Nanobody substitutions against an acyl-CoA dehydrogenase

The target is an acyl-CoA dehydrogenase from Enterobacterales.

Target sequence: MKKIVLTLLLASSFTMAHAAEYVKQNGALSLSTGSGTAEFNINASHGNASGVCNMEGIAESVGAGAGQRNRWVYSDSSSACVAVISELKDGSVYVMTRNCENYCGVSAVGSMDGNYREQ

Starting nanobody, numbered sequentially along the chain: QWQLVESGGGLVQAGGSLRLSCTASGFPVGTVATGWYRQTAGNEREWVALIYRRGITIYADSVKGRFTISRDNAKNTVYLQMNSLKPEDTAVYYCTANRVDRALGKKIEYWGQGTPVTVSS

The two are predicted to dock like this:
């Protein structure tokens, strides 16, 4: 008796890297996504303020919530700073930060948070 | 130590063009995000343009399509080409760079002295 070996071909999912730029009033976000991660750089101010925030890192995918296409979380290795980066279904990106004030001039605290739109 | 020096400001008629330069010393401009802010009399600074490490550029809405930021790594210089200038573009223009120190959990801001631009009607 010949044994028929059925080889099951599993389709490999390819995660395409995407680089995109996003802006809000007085802020800019660079986001480069790949396999389970997002490399980001945020520059923001409150406009008529003399200081800026600048933060960067590699955030880990944590699975999308309701109304989202993607979500990533960054946790700082040397502080309690956390950033949550959420891509919404309309293609915009919402940023929420907690305890990240050391990345900001005093007048710029809170300016990284908010909704950024693709440029 | 890190230093930034702006040049190229001056008086120009509305509709005209200027090119600003920002020469860095103490670090390669290609290793950090750099950019331009401006300050009008009696107001606080506002963001104008950024160029990221990979050469990706981002602009404020008020200047998009008129201003171009670029970088020459060999000269360690960042440029702002300003076209179709308006009286509202009158400001002192500042070059900036920020060093993000993730090991220490903070950033350090670097600013040039500023170069004034006056756009007459």
């Amino acid at each position: 008796m010949k044994k028929i070996v059925l080889t099951l071909l599993l389709a490999s999912s390819f995660t395409m890297a995407h680089a995109a730029e996003y802006v809000k009033q007085n802020g800019a976000l660079s986001l480069s996504t790949g396999s389970g991660t997002a490399e980001f750089n945020i520059n923001a101010s409150h406009g008529n303020a003399s200081g800026v925030c600048n933060m960067e890192g590699i955030a880990e995918s944590v699975g999308a919530g309701a109304g989202q296409r993607n979500r990533w979380v960054y946790s700082d290795s040397s502080s309690a700073c956390v950033a949550v980066i959420s891509e919404l279904k309309d293609g915009s990106v919402y940023v929420m930060t907690r305890n990240c004030e050391n990345y900001c001039g005093v007048s710029a605290v809170g300016s990284m948070d908010g909704n950024y739109r693709e440029q | 130590q890190w230093q930034l020096v702006e040049s190229g400001g001056g008086l120009v008629q509305a509709g005209g063009s200027l090119r600003l330069s920002c020469t860095a010393s103490g670090f390669p401009v290609g290793t950090v995000a750099t950019g331009w802010y401006r300050q009008t009399a009696g107001n606080e600074r506002e963001w104008v343009a950024l160029i990221y490490r990979r050469g990706i550029t981002i602009y404020a809405d008020s200047v998009k399509g008129r201003f171009t930021i670029s970088r020459d790594n060999a000269k360690n210089t960042v440029y702002l080409q300003m076209n179709s200038l308006k009286p509202e573009d009158t400001a002192v223009y500042y070059c900036t760079a920020n060093r993000v120190d993730r090991a220490l959990g903070k950033k350090i801001e670097y600013w040039g002295q500023g170069t004034p631009v006056t756009v007459s009607s």

Nothing here is measured in a lab: every structure and outcome is a computed prediction.

The starting design is the first baseline, and its E109, in CDR3, makes no lasting contact with the target. Assume E109->I is introduced. Is binding predicted to drop?

Result: Yes, it is predicted to drop sharply, and the candidate cannot be placed reliably on the target. Contacts do not explain this, though the glutamate may support the loop's shape.

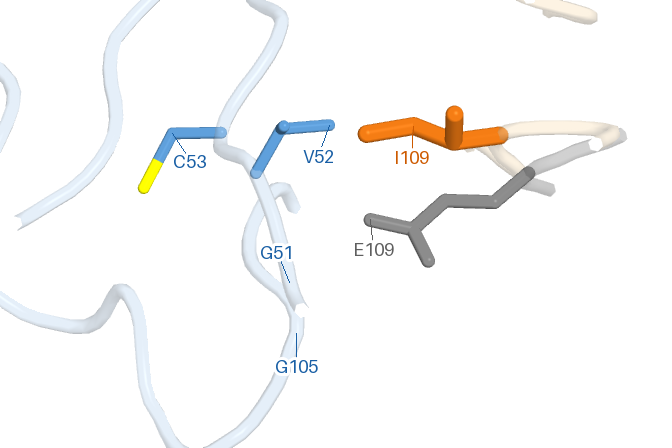
E109->I on the baseline pose, with the old side chain gray, the new one orange, and target G51, V52, C53 and G105 blue. These views use one predicted model apiece and draw its polar contacts as dashes; the text counts only contacts that most of the models share.

Binder I58, in CDR2, only grazes target A28. Should we expect I58->M to boost binding?

Result: No, expect little change. Methionine lies against target N26, G27, N43 and A44, but its flexibility may offset the added packing. The baseline stands.

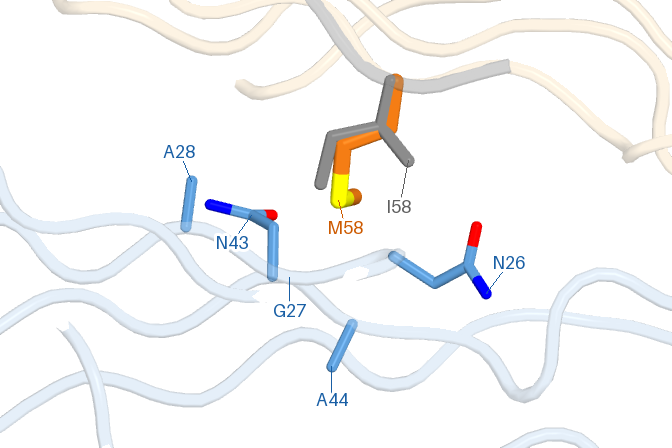
I58->M on the new pose, with target N26, G27, A28, N43 and A44.

Binder R54 in CDR2 brushes target S32, while binder N98 in CDR3 rests on target N54. Do R54->G and N98->P together compromise recognition?

Result: Yes, predicted recognition is severely compromised, with no dependable bound arrangement. Proline removes an amide side chain and restricts the backbone, which could distort CDR3, but its effect is not isolated.

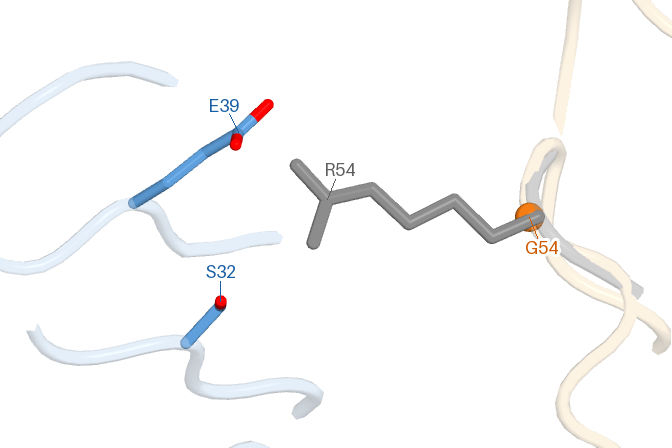
R54->G on the baseline pose, with target S32 and E39.

Neither Y59 in the binder's CDR2 nor E109 in its CDR3 touches the target consistently. Assume Y59->N and E109->D are introduced. Is binding predicted to drop?

Result: Yes, a steep drop is predicted, and no convincing complex forms. Lost contacts cannot account for it; either original residue might help the nanobody hold its own shape.

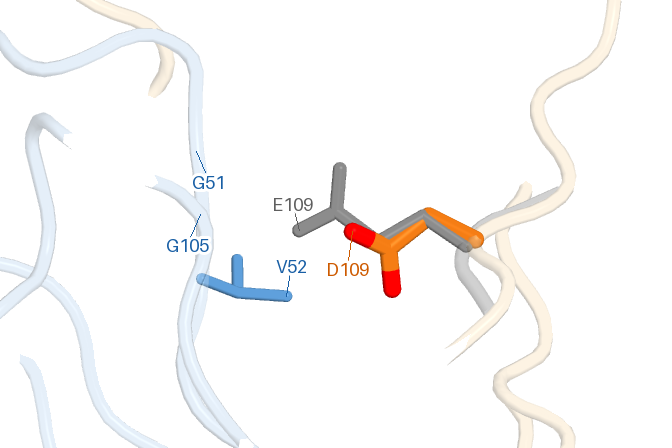
E109->D on the baseline pose, with target G51, V52 and G105.

Binder I58 grazes target A28. Binder K107, in CDR3, lies against target N54, Y103 and C104 and hydrogen-bonds to the backbones of V52 and N102. Should we expect I58->L with K107->N to boost binding?

Result: Yes, a boost is predicted, and this becomes the baseline. L58 meets target N26, G27, N43 and A44, while N107 hydrogen-bonds to target N54 and stays against Y103. The broader packing, the pairing of two amides or both may outweigh a salt bridge lost between binder R53 and target E39.

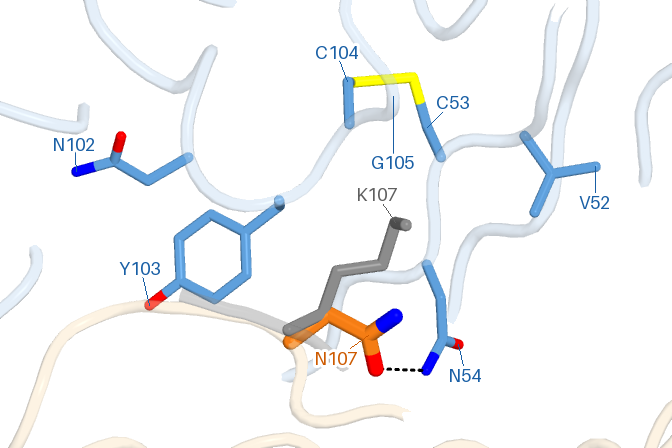
K107->N with target V52, N54, N102, Y103 and C104.

In this baseline's CDR2, R53 lightly touches target E39 and N41, and R54 forms a salt bridge with target E21. Do R53->K and R54->G compromise recognition?

Result: No, predicted recognition improves, and both are carried forward. K53 skims target N41 and E56, G54 hardly reaches target E21, and binder I56 gains packing against target V23. Glycine may let the loop settle differently despite the lost salt bridge, but neither substitution can be credited alone.

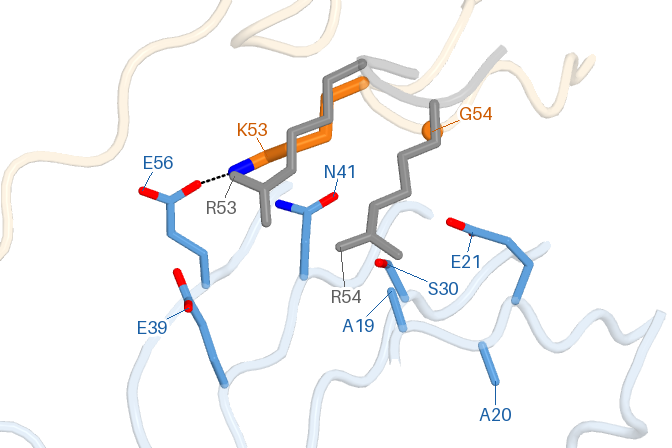
R53->K and R54->G with target E21, E39, N41 and E56.

Binder A33, in CDR1, just reaches target N43 and N54. Binder V100, in CDR3, sits against target N54, M55, E56 and Y103. With A33->Q and V100->K, is binding predicted to drop?

Result: Yes, it is predicted to fall greatly, leaving no trustworthy pose. Both side chains grow, and a long, charged lysine may fit poorly where compact valine sat.

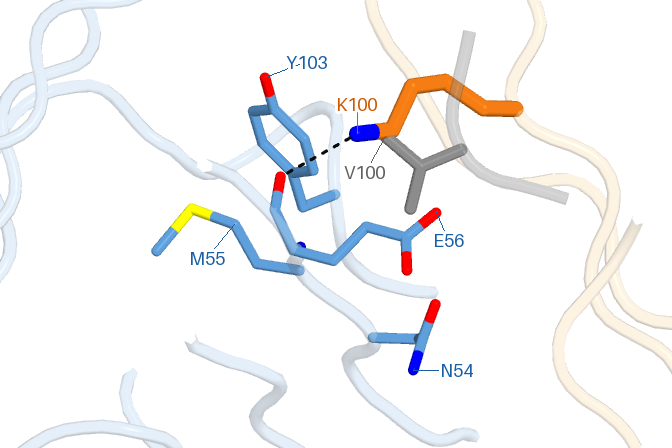
V100->K with target N54, M55, E56 and Y103.

In the binder's CDR3, N98 rests on target N54, and the backbone of R102 hydrogen-bonds to target S78. Should we expect N98->D with R102->N to boost binding?

Result: No, expect a decline. D98 still meets target N54, and the binder's new N102 hydrogen-bonds to target Y74, Y103 and the E56 backbone. However, binder positions 102 and 105 both lose their backbone bonds to target S78, which may matter more than the bonds gained.

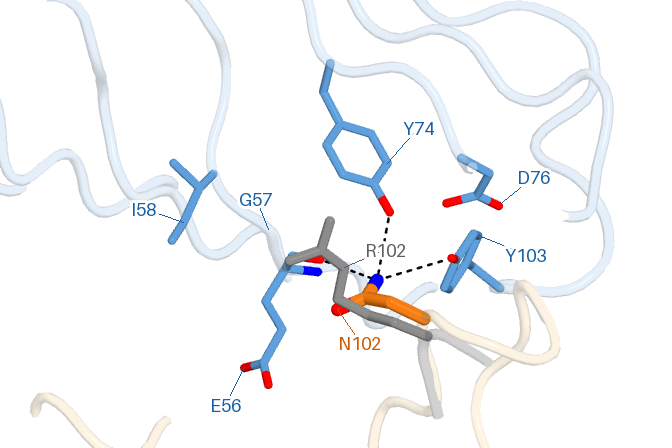
R102->N with target E56, Y74, D76 and Y103.

Binder L58 leans on target N26. Binder N107 hydrogen-bonds to target N54, lies against Y103 and pairs backbones with N102. Do L58->S and N107->V compromise recognition?

Result: Yes, predicted recognition suffers badly, and the binder's placement becomes uncertain. Serine offers less packing surface, and valine's side chain cannot hydrogen-bond, so either could be responsible.

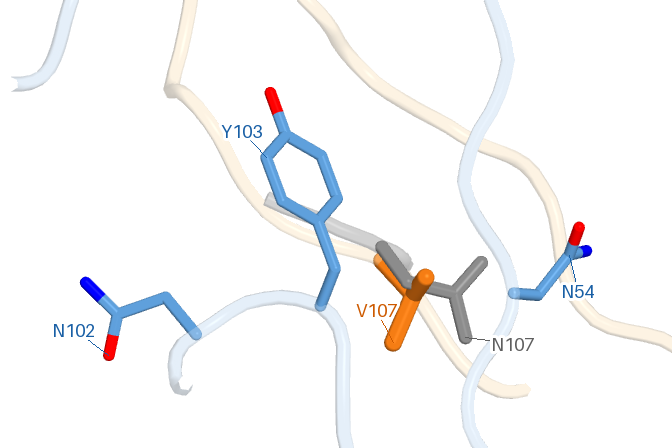
N107->V with target N54, N102 and Y103.

In the binder's CDR2, G54 hardly reaches target E21, and I56 lies against target V23, A28 and Q119. Assume G54->R and I56->R are introduced. Is binding predicted to drop?

Result: No, it is predicted to rise, giving a new baseline. The restored R54 forms a salt bridge with target E39, while R56 forms one with target E21 and touches A19. Positive charge plausibly suits this acidic patch. The pose also shifts: binder Y37 meets target V52, binder W47 moves from target S45 and G51 to V23 and A28, and binder E46 leaves target A49.

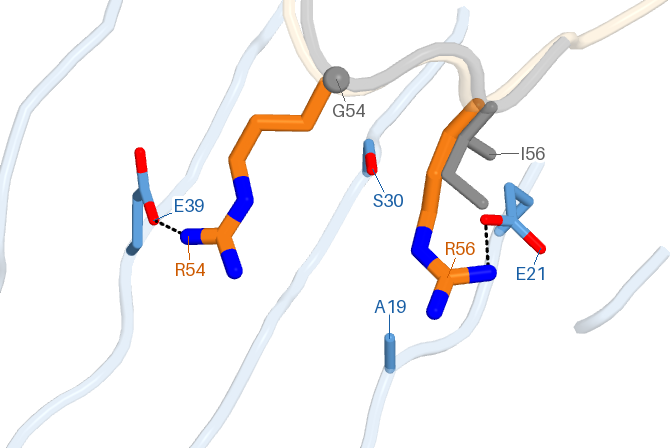
G54->R and I56->R on the new pose, with target A19, E21, S30 and E39.

Binder V100 now rests on target E56, and binder N107 still engages target N54, N102 and Y103. Should we expect V100->S with N107->F to boost binding?

Result: No, expect a large decline, with no credible bound structure. Serine may give up valine's packing, while phenylalanine puts a bulky ring where a small amide made a hydrogen bond. Their shares of the loss are unknown.

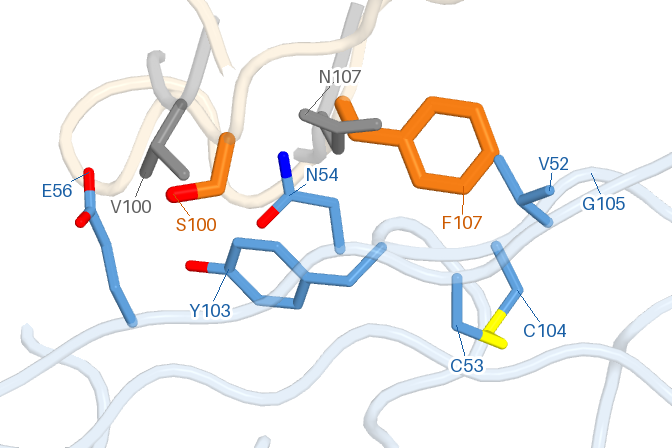
V100->S and N107->F with target V52, N54, E56 and Y103.

Binder Y52, in CDR2, lies across target S30, N41 and N43 and hydrogen-bonds to N43. Does Y52->T compromise recognition?

Result: No, predicted recognition improves greatly, and the candidate becomes the baseline. T52 packs only against target N43, and the pose shifts again. Binder E46 regains target A49, and binder W47 leaves target V23 and A28 for S45 and a backbone bond with A49, while binder Y37 releases target V52. The smaller side chain may let the framework seat more favorably.

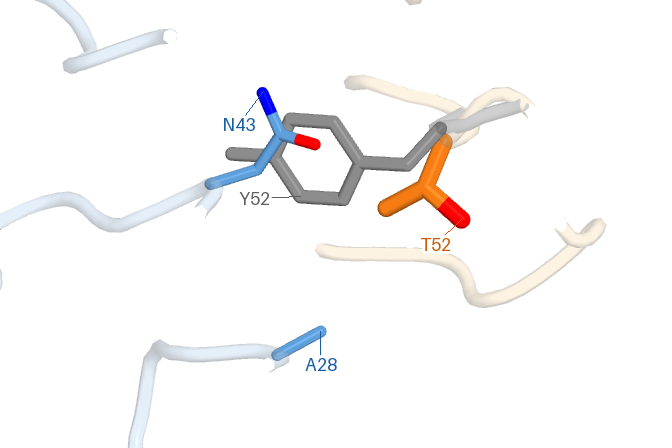
Y52->T on the new pose, with target A28 and N43.

Binder L50, in CDR2, contacts target N43 and V52. Binder R102 has a salt bridge with target E56 and a backbone bond to S78. With L50->V and R102->K, is binding predicted to drop?

Result: Yes, it is predicted to drop. V50 only brushes target V52. K102 keeps the bond to target S78 and lies against E56, but bonds to its backbone instead of forming the salt bridge. Shorter reach at either position may explain the cost of these conservative substitutions.

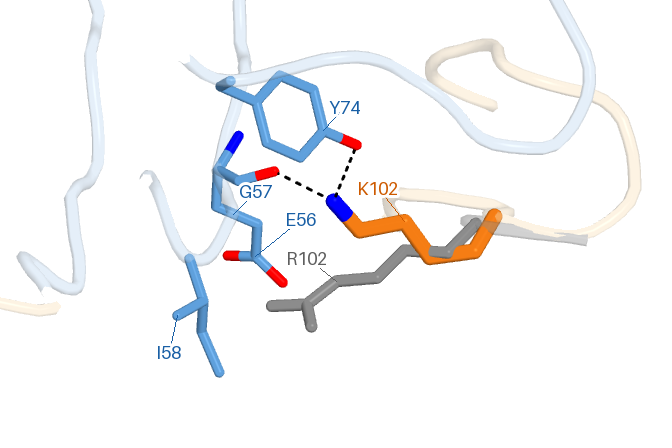
R102->K with target E56, G57, I58 and Y74.

Binder A33 just reaches target N43 and N54, and the backbone of binder G105, in CDR3, hydrogen-bonds to target S78. Should we expect A33->Q with G105->R to boost binding?

Result: No, expect a decline. Q33 makes only glancing contacts. R105 gains a salt bridge with target D76 and a backbone bond to Y103, and other CDR3 residues add contacts too. Yet binder positions 102 and 105 lose target S78, and binder L50 and L58 lose target N43, suggesting an unfavorable trade.

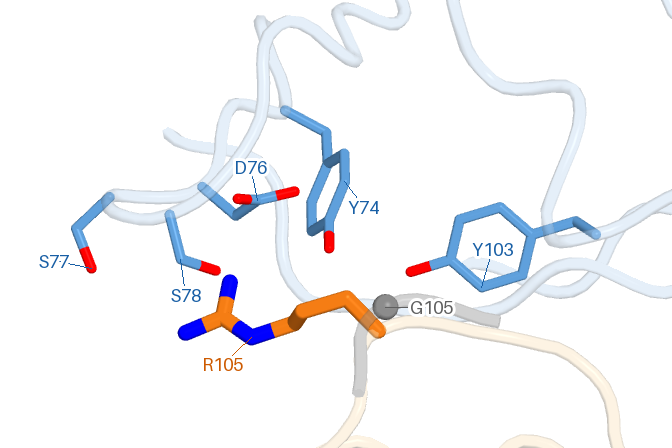
Binder G105->R with target Y74, D76, S78 and Y103.

Binder Y59 skims target N26, while binder N107 hydrogen-bonds to target N54 and also engages N102 and Y103. Do Y59->F and N107->E compromise recognition?

Result: Yes, predicted recognition is heavily compromised. F59 still skims target N26. E107 retains target N102 and Y103 but loses N54, a likely cause of the decline, although the substitution is not tested alone. New contacts from binder N98 and V100 do not compensate.

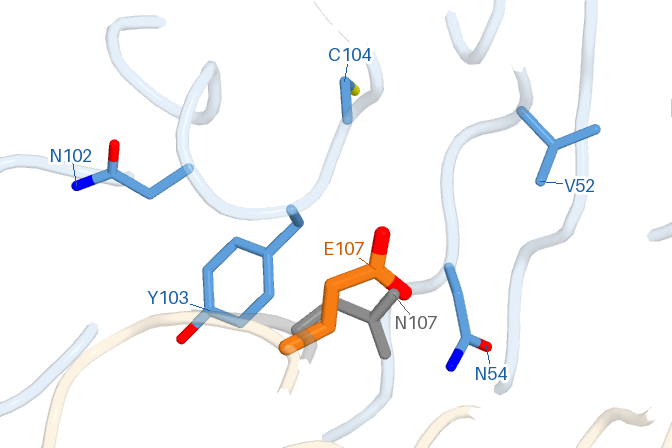
N107->E with target V52, N54, N102, Y103 and C104.

Binder R99, in CDR3, has no persistent target contact. Assume R99->S is introduced. Is binding predicted to drop?

Result: No, it is predicted to stay about level, and the baseline is kept. S99 grazes target N54, and binder V100 gains packing against target Y103. The arginine side chain appears to contribute little.

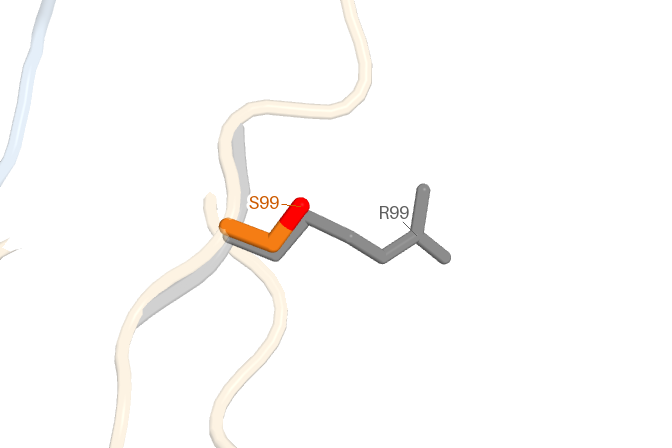
R99->S, with no target residue near enough to be drawn.

The best design overall carries Y52->T, R53->K, I56->R, I58->L and K107->N. It is predicted to bind far better than the start, and its interface is modelled with confidence.

Final sequence: QWQLVESGGGLVQAGGSLRLSCTASGFPVGTVATGWYRQTAGNEREWVALITKRGRTLYADSVKGRFTISRDNAKNTVYLQMNSLKPEDTAVYYCTANRVDRALGKNIEYWGQGTPVTVSS

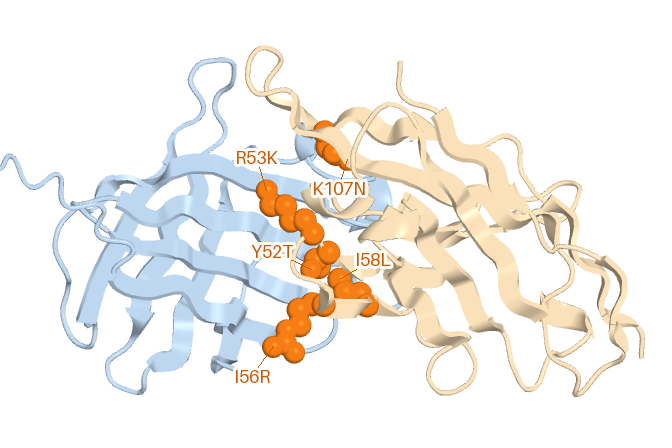
The final complex, with the target pale blue, the binder pale orange and side chains that differ from the start as orange spheres.

In CDR3, the predictions favor compact side chains around target N54: asparagine at binder 107 to hydrogen-bond with it, and N98 and V100 to pack beside it. Binder R102 supplies a positive charge for target E56, and the backbones of binder R102, A103 and G105 hold target S78.

In CDR2, they favor small threonine over tyrosine at 52, the clearest gain from a single substitution, with leucines at 50 and 58 against target N43. Basic residues at binder 53, 54 and 56 appear to suit a surface bearing target E21, E39 and E56, although the salt bridges vary with the pose; of these three, only K53 has one in the final complex, with target E56. The framework contributes too: binder E46 and W47 meet target A49, binder D61 meets target G47, and binder K64 meets target N26.

The predictions argue against replacing binder E109, despite its lack of steady contacts. They also disfavor candidates with valine, phenylalanine or glutamate at 107, lysine or serine at 100, proline or aspartate at 98, or glutamine at 33, though that evidence comes from paired substitutions. Candidates that gain contacts while giving up backbone bonds to target S78 are predicted to bind less well.